How does a small protein grip a helical surface where aliphatic and aromatic side chains lie among charged and polar ones? It must cover the greasy parts without stranding polar groups away from water. Here the target is the nuclease NucM from Legionella, and the binder is a 94-residue minibinder.

Target sequence: MKIDKASLRGEPPNTAKGVVARAYLFMDEHYDLSLSSSQKKLFIAWNKAFKPSSWEREWASQVAMIEGYENSYITQWQKKANG

Starting binder: MAREALRVFEKHAGGDPVMRRKVRRLTELIEKIRSLAKSELAEFMDLFWDLFQFAGSDPEMSESELKTIVSFLMLLPGLIPESARDRDPAAAAQ

In silico complex, binder last:
């Protein structure tokens, strides 16, 4: 029958879920990762549930200065999570 | 910072042969990060996802270790080449 490997892996801590979700959504948008429908839904839900902390916003600012990319899922979180 | 993230993944893979193979493959992709093909970026992200879920479910995972992993993930866009970007039909079809 089906093998539920996702249930065997458990879940990462909430503190990392939002960060990972925003990074994957950004990468999928700009690099076409071909995320599955279920992964996209998961990351959209995590982004909405786990707003960026001050640490994530500050690191994202430093990354933007170094790399020249801004992750709008972090910097415009309110708009992206609600839109 | 990539090396630090790899150490965390390797530590938390423990003796799991599947996860250890994924760490080895991710290491190979990181070693060629500047020349990643589009399909290799997709593979990288799949490997990262599997390793993150496995490591993150470990009760021994510390907050510092989690920050190491996700800090590296946030830097990734500046490390990959333009050829791996969202020009997938052109990049893949050439």
């Amino acid at each position: 029958m089906k093998i539920d490997k996702a249930s065997l892996r458990g879940e990462p801590p909430n503190t990392a879920k939002g960060v990972v979700a925003r990074a994957y959504l950004f990468m999928d948008e700009h690099y076409d990762l071909s995320l599955s429908s279920s992964q996209k839904k998961l990351f959209i839900a995590w982004n909405k549930a786990f707003k960026p902390s001050s640490w994530e916003r500050e690191w994202a600012s430093q990354v933007a200065m170094i790399e020249g990319y801004e992750n709008s899922y972090i910097t415009q979180w309110q708009k992206k999570a609600n839109g | 910072m990539a090396r630090e993230a790899l150490r965390v993944f390797e530590k938390h893979a423990g003796g799991d042969p599947v996860m250890r193979r994924k760490v080895r493959r991710l290491t190979e992709l990181i070693e060629k990060i500047r020349s990643l093909a589009k399909s290799e970026l997709a593979e990288f992200m799949d490997l990262f996802w599997d390793l993150f879920q496995f490591a993150g479910s470990d009760p021994e995972m510390s907050e510092s270790e989690l920050k190491t992993i996700v800090s590296f993930l946030m830097l990734l866009p500046g490390l990959i080449p333009e050829s791996a970007r969202d020009r997938d039909p052109a990049a893949a079809a050439q």

All structures and outcomes here are computed predictions about the interface, with no experiment behind them. The binder meets the target mainly through helices 3 and 4. Each round edits the running best, initially the starting binder.

## Round 1: K67Q and L76F

What do K67Q and L76F, both on helix 4, achieve?

Result: Predicted affinity is about the same, so neither is kept. Glutamine rests on target Trp55 as lysine does, and phenylalanine takes over leucine's contact with target Met27. The larger ring finds no new partner.

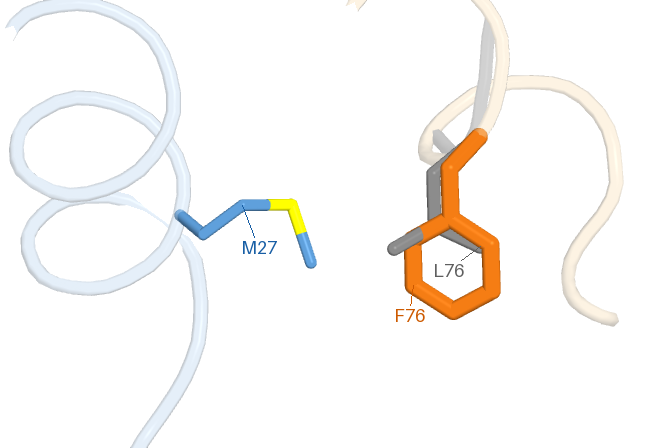
L76F beside target Met27, with the old side chain gray, the new one orange and target residues blue. Each close-up shows one of several predicted models, with close polar atoms joined by dashes; the text counts only contacts that most of the models share.

## Round 2: G56Q and L73Q

What happens when G56Q and L73Q put a glutamine on each main helix?

Result: The design ranks lower and is dropped. Binder Gln56 reaches target Pro12, but Gln73 loses leucine's contact with target Val20, retaining Ala23 and Tyr24. A polar amide probably suits this nonpolar patch poorly, though either edit could contribute.

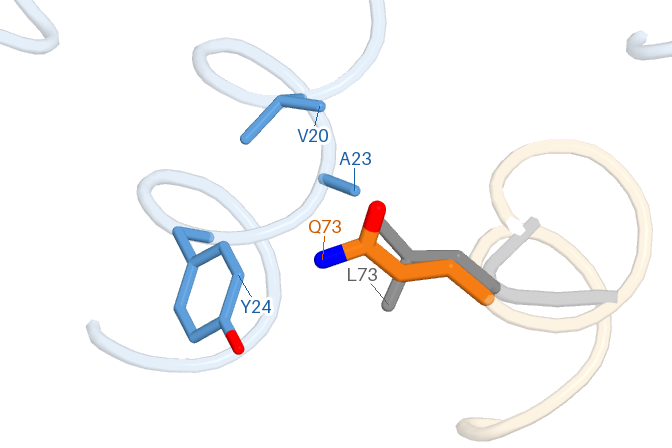
L73Q with target Val20, Ala23 and Tyr24.

## Round 3: Q53R and R85M

Q53R adds an arginine to helix 3 while R85M removes one from helix 5. Does it matter?

Result: The ranking hardly moves, and the running best stands. Binder Arg53 only grazes a target loop, while methionine lies against target Tyr31 just as arginine does.

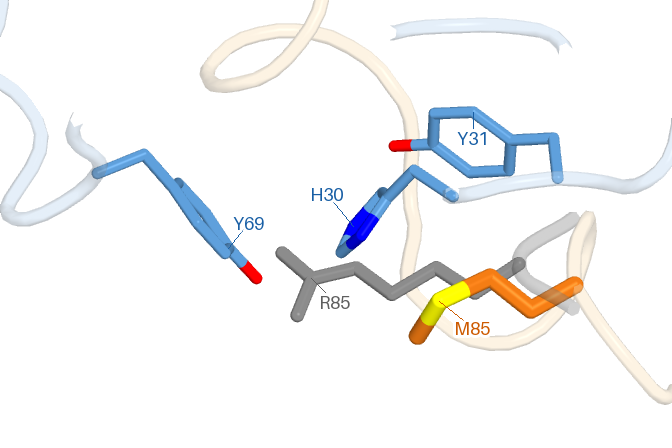
R85M with target His30, Tyr31 and Tyr69.

## Round 4: L66I

How does helix 4 respond when L66I shifts a side-chain branch?

Result: Predicted affinity holds level, and leucine stays. Isoleucine keeps target Pro13 but loses Ala16, suggesting that this particular contact matters little.

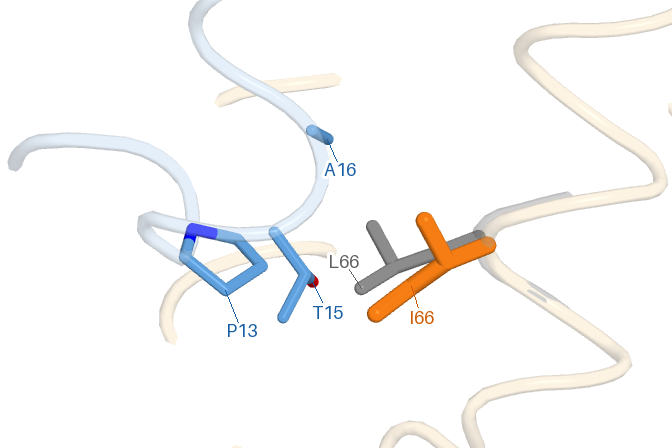
L66I with target Pro13, Thr15 and Ala16.

## Round 5: A42D and V70L

What follows from A42D on helix 3 and V70L on helix 4?

Result: Predicted affinity rises, and both edits enter the running best. Where alanine only brushes target Leu33, aspartate hydrogen-bonds to the backbone of target Ser34. Leucine keeps valine's contacts with target Val19 and Trp55 and extends to Ala16. The polar bond, the fuller hydrophobic packing or both may explain the gain.

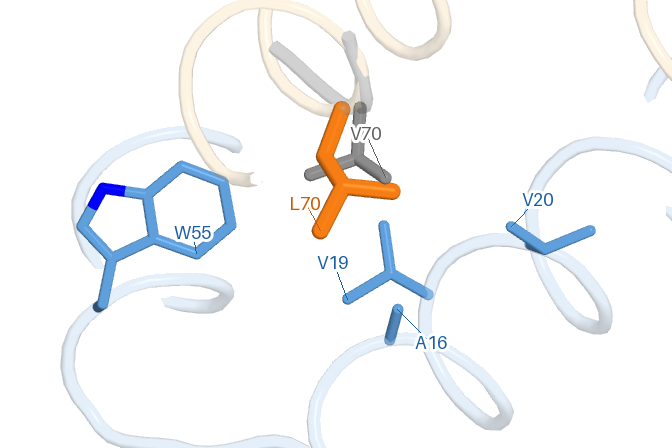
V70L with target Ala16, Val19, Val20 and Trp55.

## Round 6: S71G

What if S71G removes a side chain from helix 4?

Result: The design ranks about the same, so serine remains. Glycine gives up packing against target Trp59 but preserves the hydrogen bond to it, which comes from the binder's backbone.

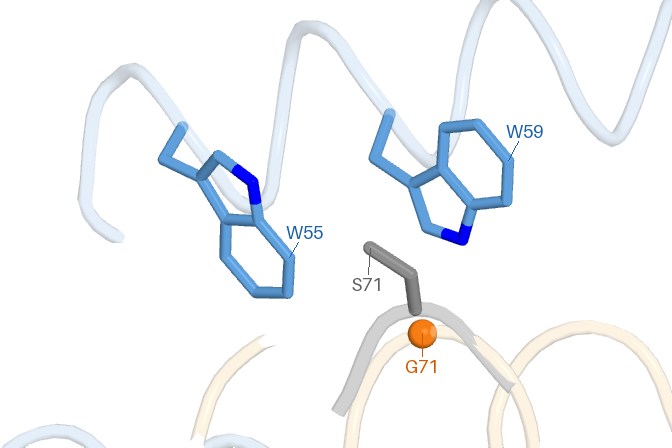
S71G with target Trp55 and Trp59.

## Round 7: Q53N and K67R

Do the conservative edits Q53N and K67R make a difference?

Result: Predicted affinity barely changes, and neither is adopted. Binder position 53 has no lasting target contact with either amide. Arginine, long and positive like lysine, lies against the same target Trp55.

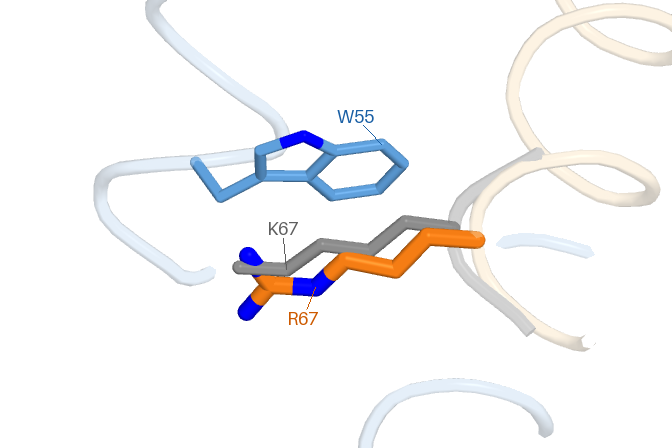
K67R with target Trp55.

## Round 8: S57K and A92K

How does the binder fare with lysines from S57K on helix 3 and A92K on helix 6?

Result: It ties with the running best, which stays. Binder Lys57 meets target Gly10 as serine does, and position 92 remains out of steady contact. Neither charge finds an acidic partner on the target.

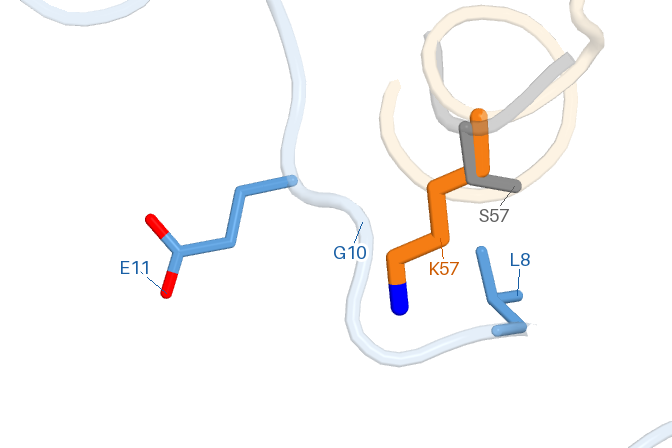
S57K with target Leu8, Gly10 and Glu11.

## Round 9: S71E and L79K

What comes of placing opposite charges on helix 4 with S71E and L79K?

Result: Predicted affinity is essentially unchanged, and both are set aside. Glutamate adds target Trp55 to serine's contact with Trp59. Lysine loses leucine's faint touch on target Glu67, and binder Gly78 loses its hydrogen bond to that residue. Gains and losses may cancel.

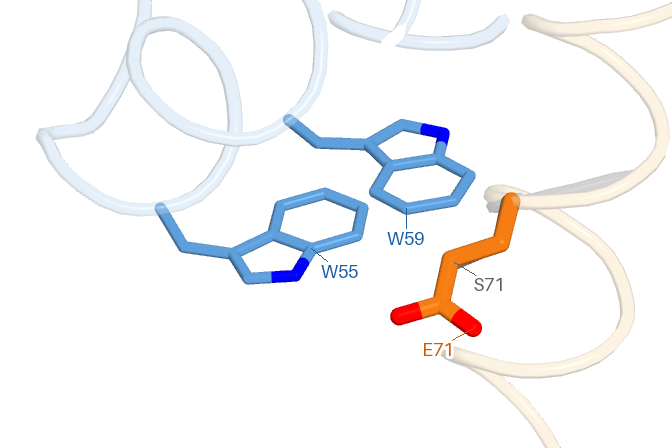
S71E with target Trp55 and Trp59.

## Round 10: G56D

Does an acid on helix 3, from G56D, shift the ranking?

Result: It stays about level, and glycine is retained. Glycine skims target Glu11, Pro12 and Pro13, whereas aspartate makes no stable contact, so there seems little to lose here.

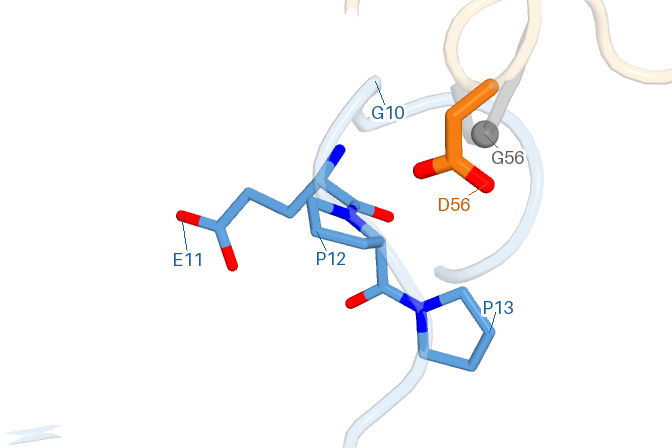
G56D with target Gly10, Glu11, Pro12 and Pro13.

## Round 11: S71A and M74F

What do S71A and M74F do to helix 4?

Result: Predicted affinity falls, and the pair is discarded. Binder Met74 nestles among target Val19, Trp55, Glu56, Trp59 and Ala60. Phenylalanine loses Ala60 and reaches target Tyr69 and Ile74. Binder Ala71 lacks the backbone hydrogen bond to target Trp59, and binder Leu75 loses target Trp59 and Val63. Since position 71 tolerates glycine and glutamate, the rigid ring is the likelier cause, though it is not tested alone.

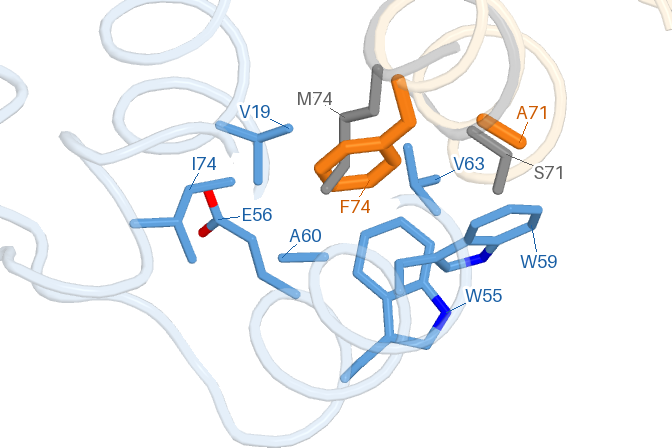
M74F and S71A with target Val19, Trp55, Trp59, Ala60 and their neighbours.

## Round 12: L79K and R85W

How does L79K perform alongside R85W?

Result: The pair ranks about even and is not carried forward. Lysine, like leucine, only grazes target Glu67. Tryptophan keeps arginine's packing against target Tyr31 but loses its hydrogen bond to the target His30 backbone, which appears dispensable.

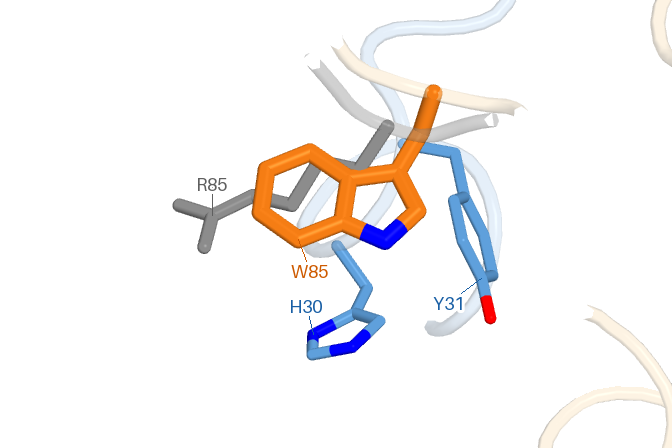
R85W with target His30 and Tyr31.

## Round 13: L73Y and P77W

What happens when L73Y and P77W add aromatic rings to helix 4?

Result: Predicted affinity is far lower, and both are rejected. Tyrosine touches the same target residues as leucine, while tryptophan adds target Ala23 and Asn71 to proline's partners. These contacts do not explain the drop, although the bulky rings may crowd a closely fitted surface.

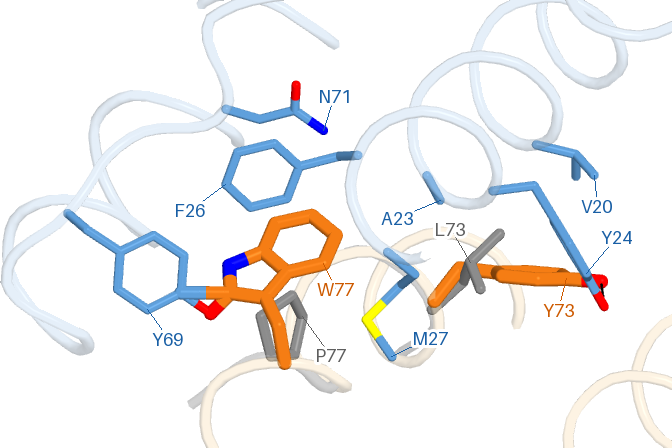
L73Y and P77W with target Val20, Ala23, Tyr24, Phe26, Met27, Tyr69 and Asn71.

## Round 14: L73K

What does L73K do on its own?

Result: The design ranks far lower, so leucine stays. Leucine covers target Val20, Ala23 and Tyr24, but with lysine the binder cannot be placed reliably, leaving no contacts to compare. The cost of burying a charge against this patch is a plausible cause.

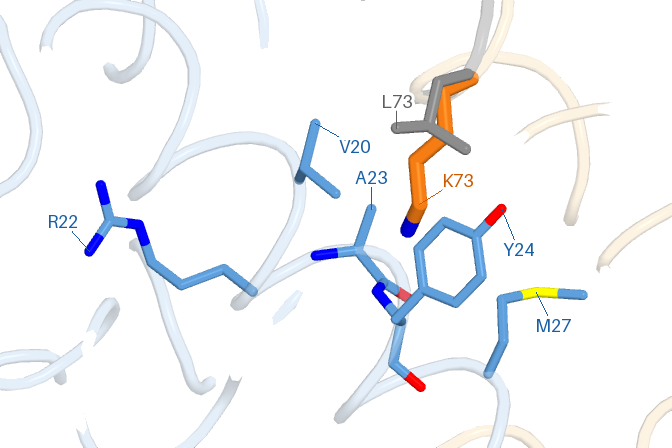
L73K laid onto the earlier design's pose, with target Val20, Arg22, Ala23, Tyr24 and Met27.

## Round 15: W49F and M61A

What is the effect of shrinking side chains with W49F on helix 3 and M61A in a loop?

Result: Predicted affinity is higher, and both join the running best. Phenylalanine keeps tryptophan's contacts with target Val20, Tyr24, Phe43 and Trp46, giving up Leu42. Binder position 61 has no steady contact before or after. The smaller ring may settle more easily into this aromatic pocket, but the edits are not tested separately.

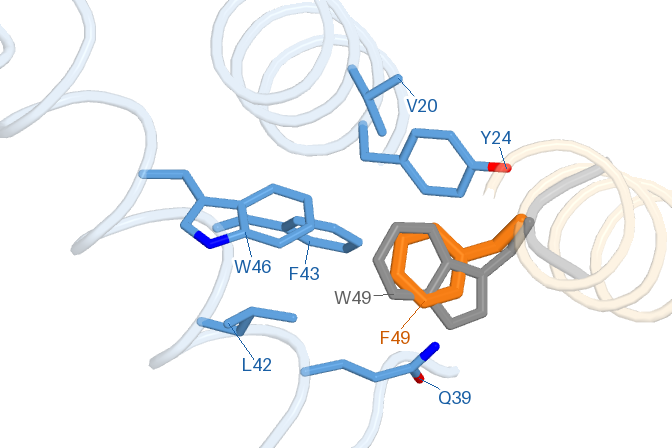
W49F with target Val20, Tyr24, Gln39, Leu42, Phe43 and Trp46.

## Round 16: L79I

Does swapping isomers on helix 4 with L79I change anything?

Result: The design ranks higher and becomes the running best. Both side chains merely brush target Glu67, so direct contact offers no explanation. Nearby binder Leu76 gains packing against target Met27, which may reflect a small adjustment of the helix.

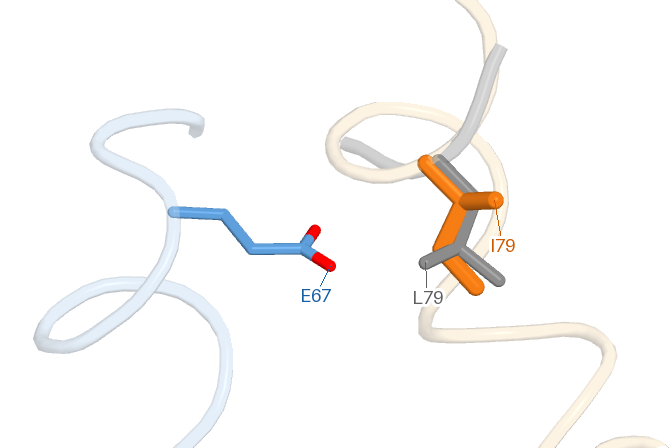
L79I with target Glu67.

## Round 17: K67Y and I79H

How do the rings introduced by K67Y and I79H fare?

Result: Predicted affinity falls, and neither is kept. Tyrosine preserves lysine's contact with target Trp55, while histidine loses isoleucine's light touch on target Glu67. Binder Leu76 leaves target Met27, and binder Pro77 and Gly78 lose backbone hydrogen bonds. This stretch may be unsettled, although the Gly78 bond also disappears without penalty in rounds 9 and 12.

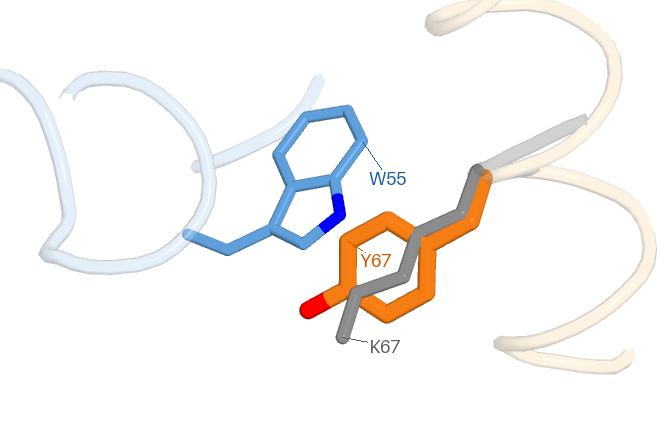
K67Y with target Trp55.

## Round 18: F54Y

What does the hydroxyl of F54Y bring to helix 3?

Result: Predicted affinity stays much the same, and phenylalanine remains. Either residue lies against target Arg9 and hydrogen-bonds to it through the binder's backbone, so the hydroxyl adds no evident interaction.

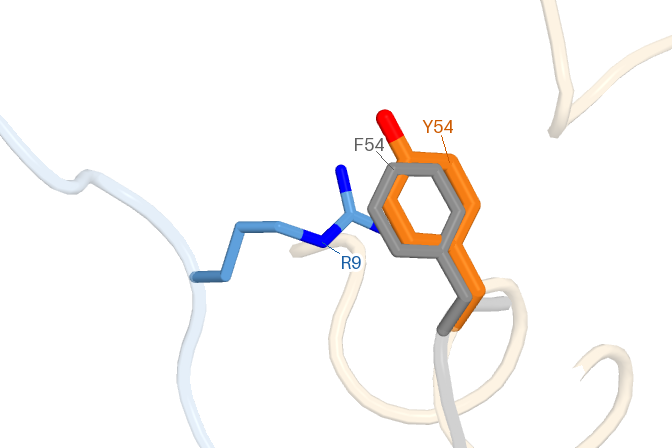
F54Y with target Arg9.

## What the predictions favor

The overall best is the round 16 design, which carries A42D, W49F, M61A, V70L and L79I and ranks far higher than the start.

Final binder: MAREALRVFEKHAGGDPVMRRKVRRLTELIEKIRSLAKSELDEFMDLFFDLFQFAGSDPEASESELKTILSFLMLLPGIIPESARDRDPAAAAQ

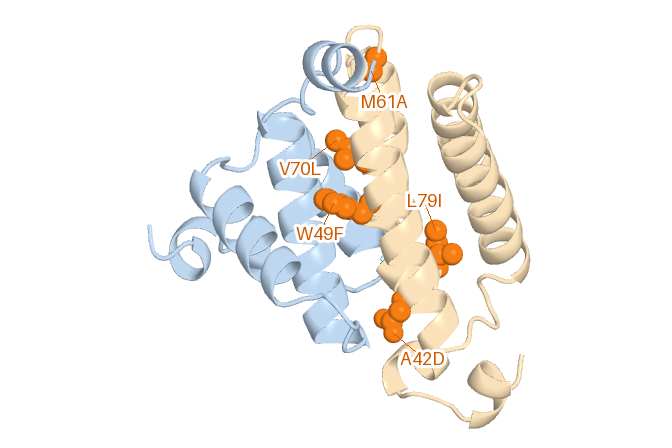
The final complex, with the target pale blue, the binder pale orange and side chains that differ from the start as orange spheres.

The predictions favor a hydrophobic face with carefully sized side chains. On binder helix 3, Met45, Phe49 and Phe52 cover the region around target Val20 and Tyr24. On helix 4, they favor leucine at 70 and 73, flexible methionine at 74 beside target Trp55 and Trp59, and compact proline at 77 against target Phe26 and Met27. At the edges, the preferred binder has Asp42 hydrogen-bonding to target Ser34, and isoleucine at 79.

Above all, the predictions argue against burying a charge at binder position 73. Glutamine or tyrosine there, and large rings at 74 or 77, also look unfavorable, as does Tyr67 with His79, though all that evidence comes from paired edits. Added charge with no partner on the target brings no predicted gain.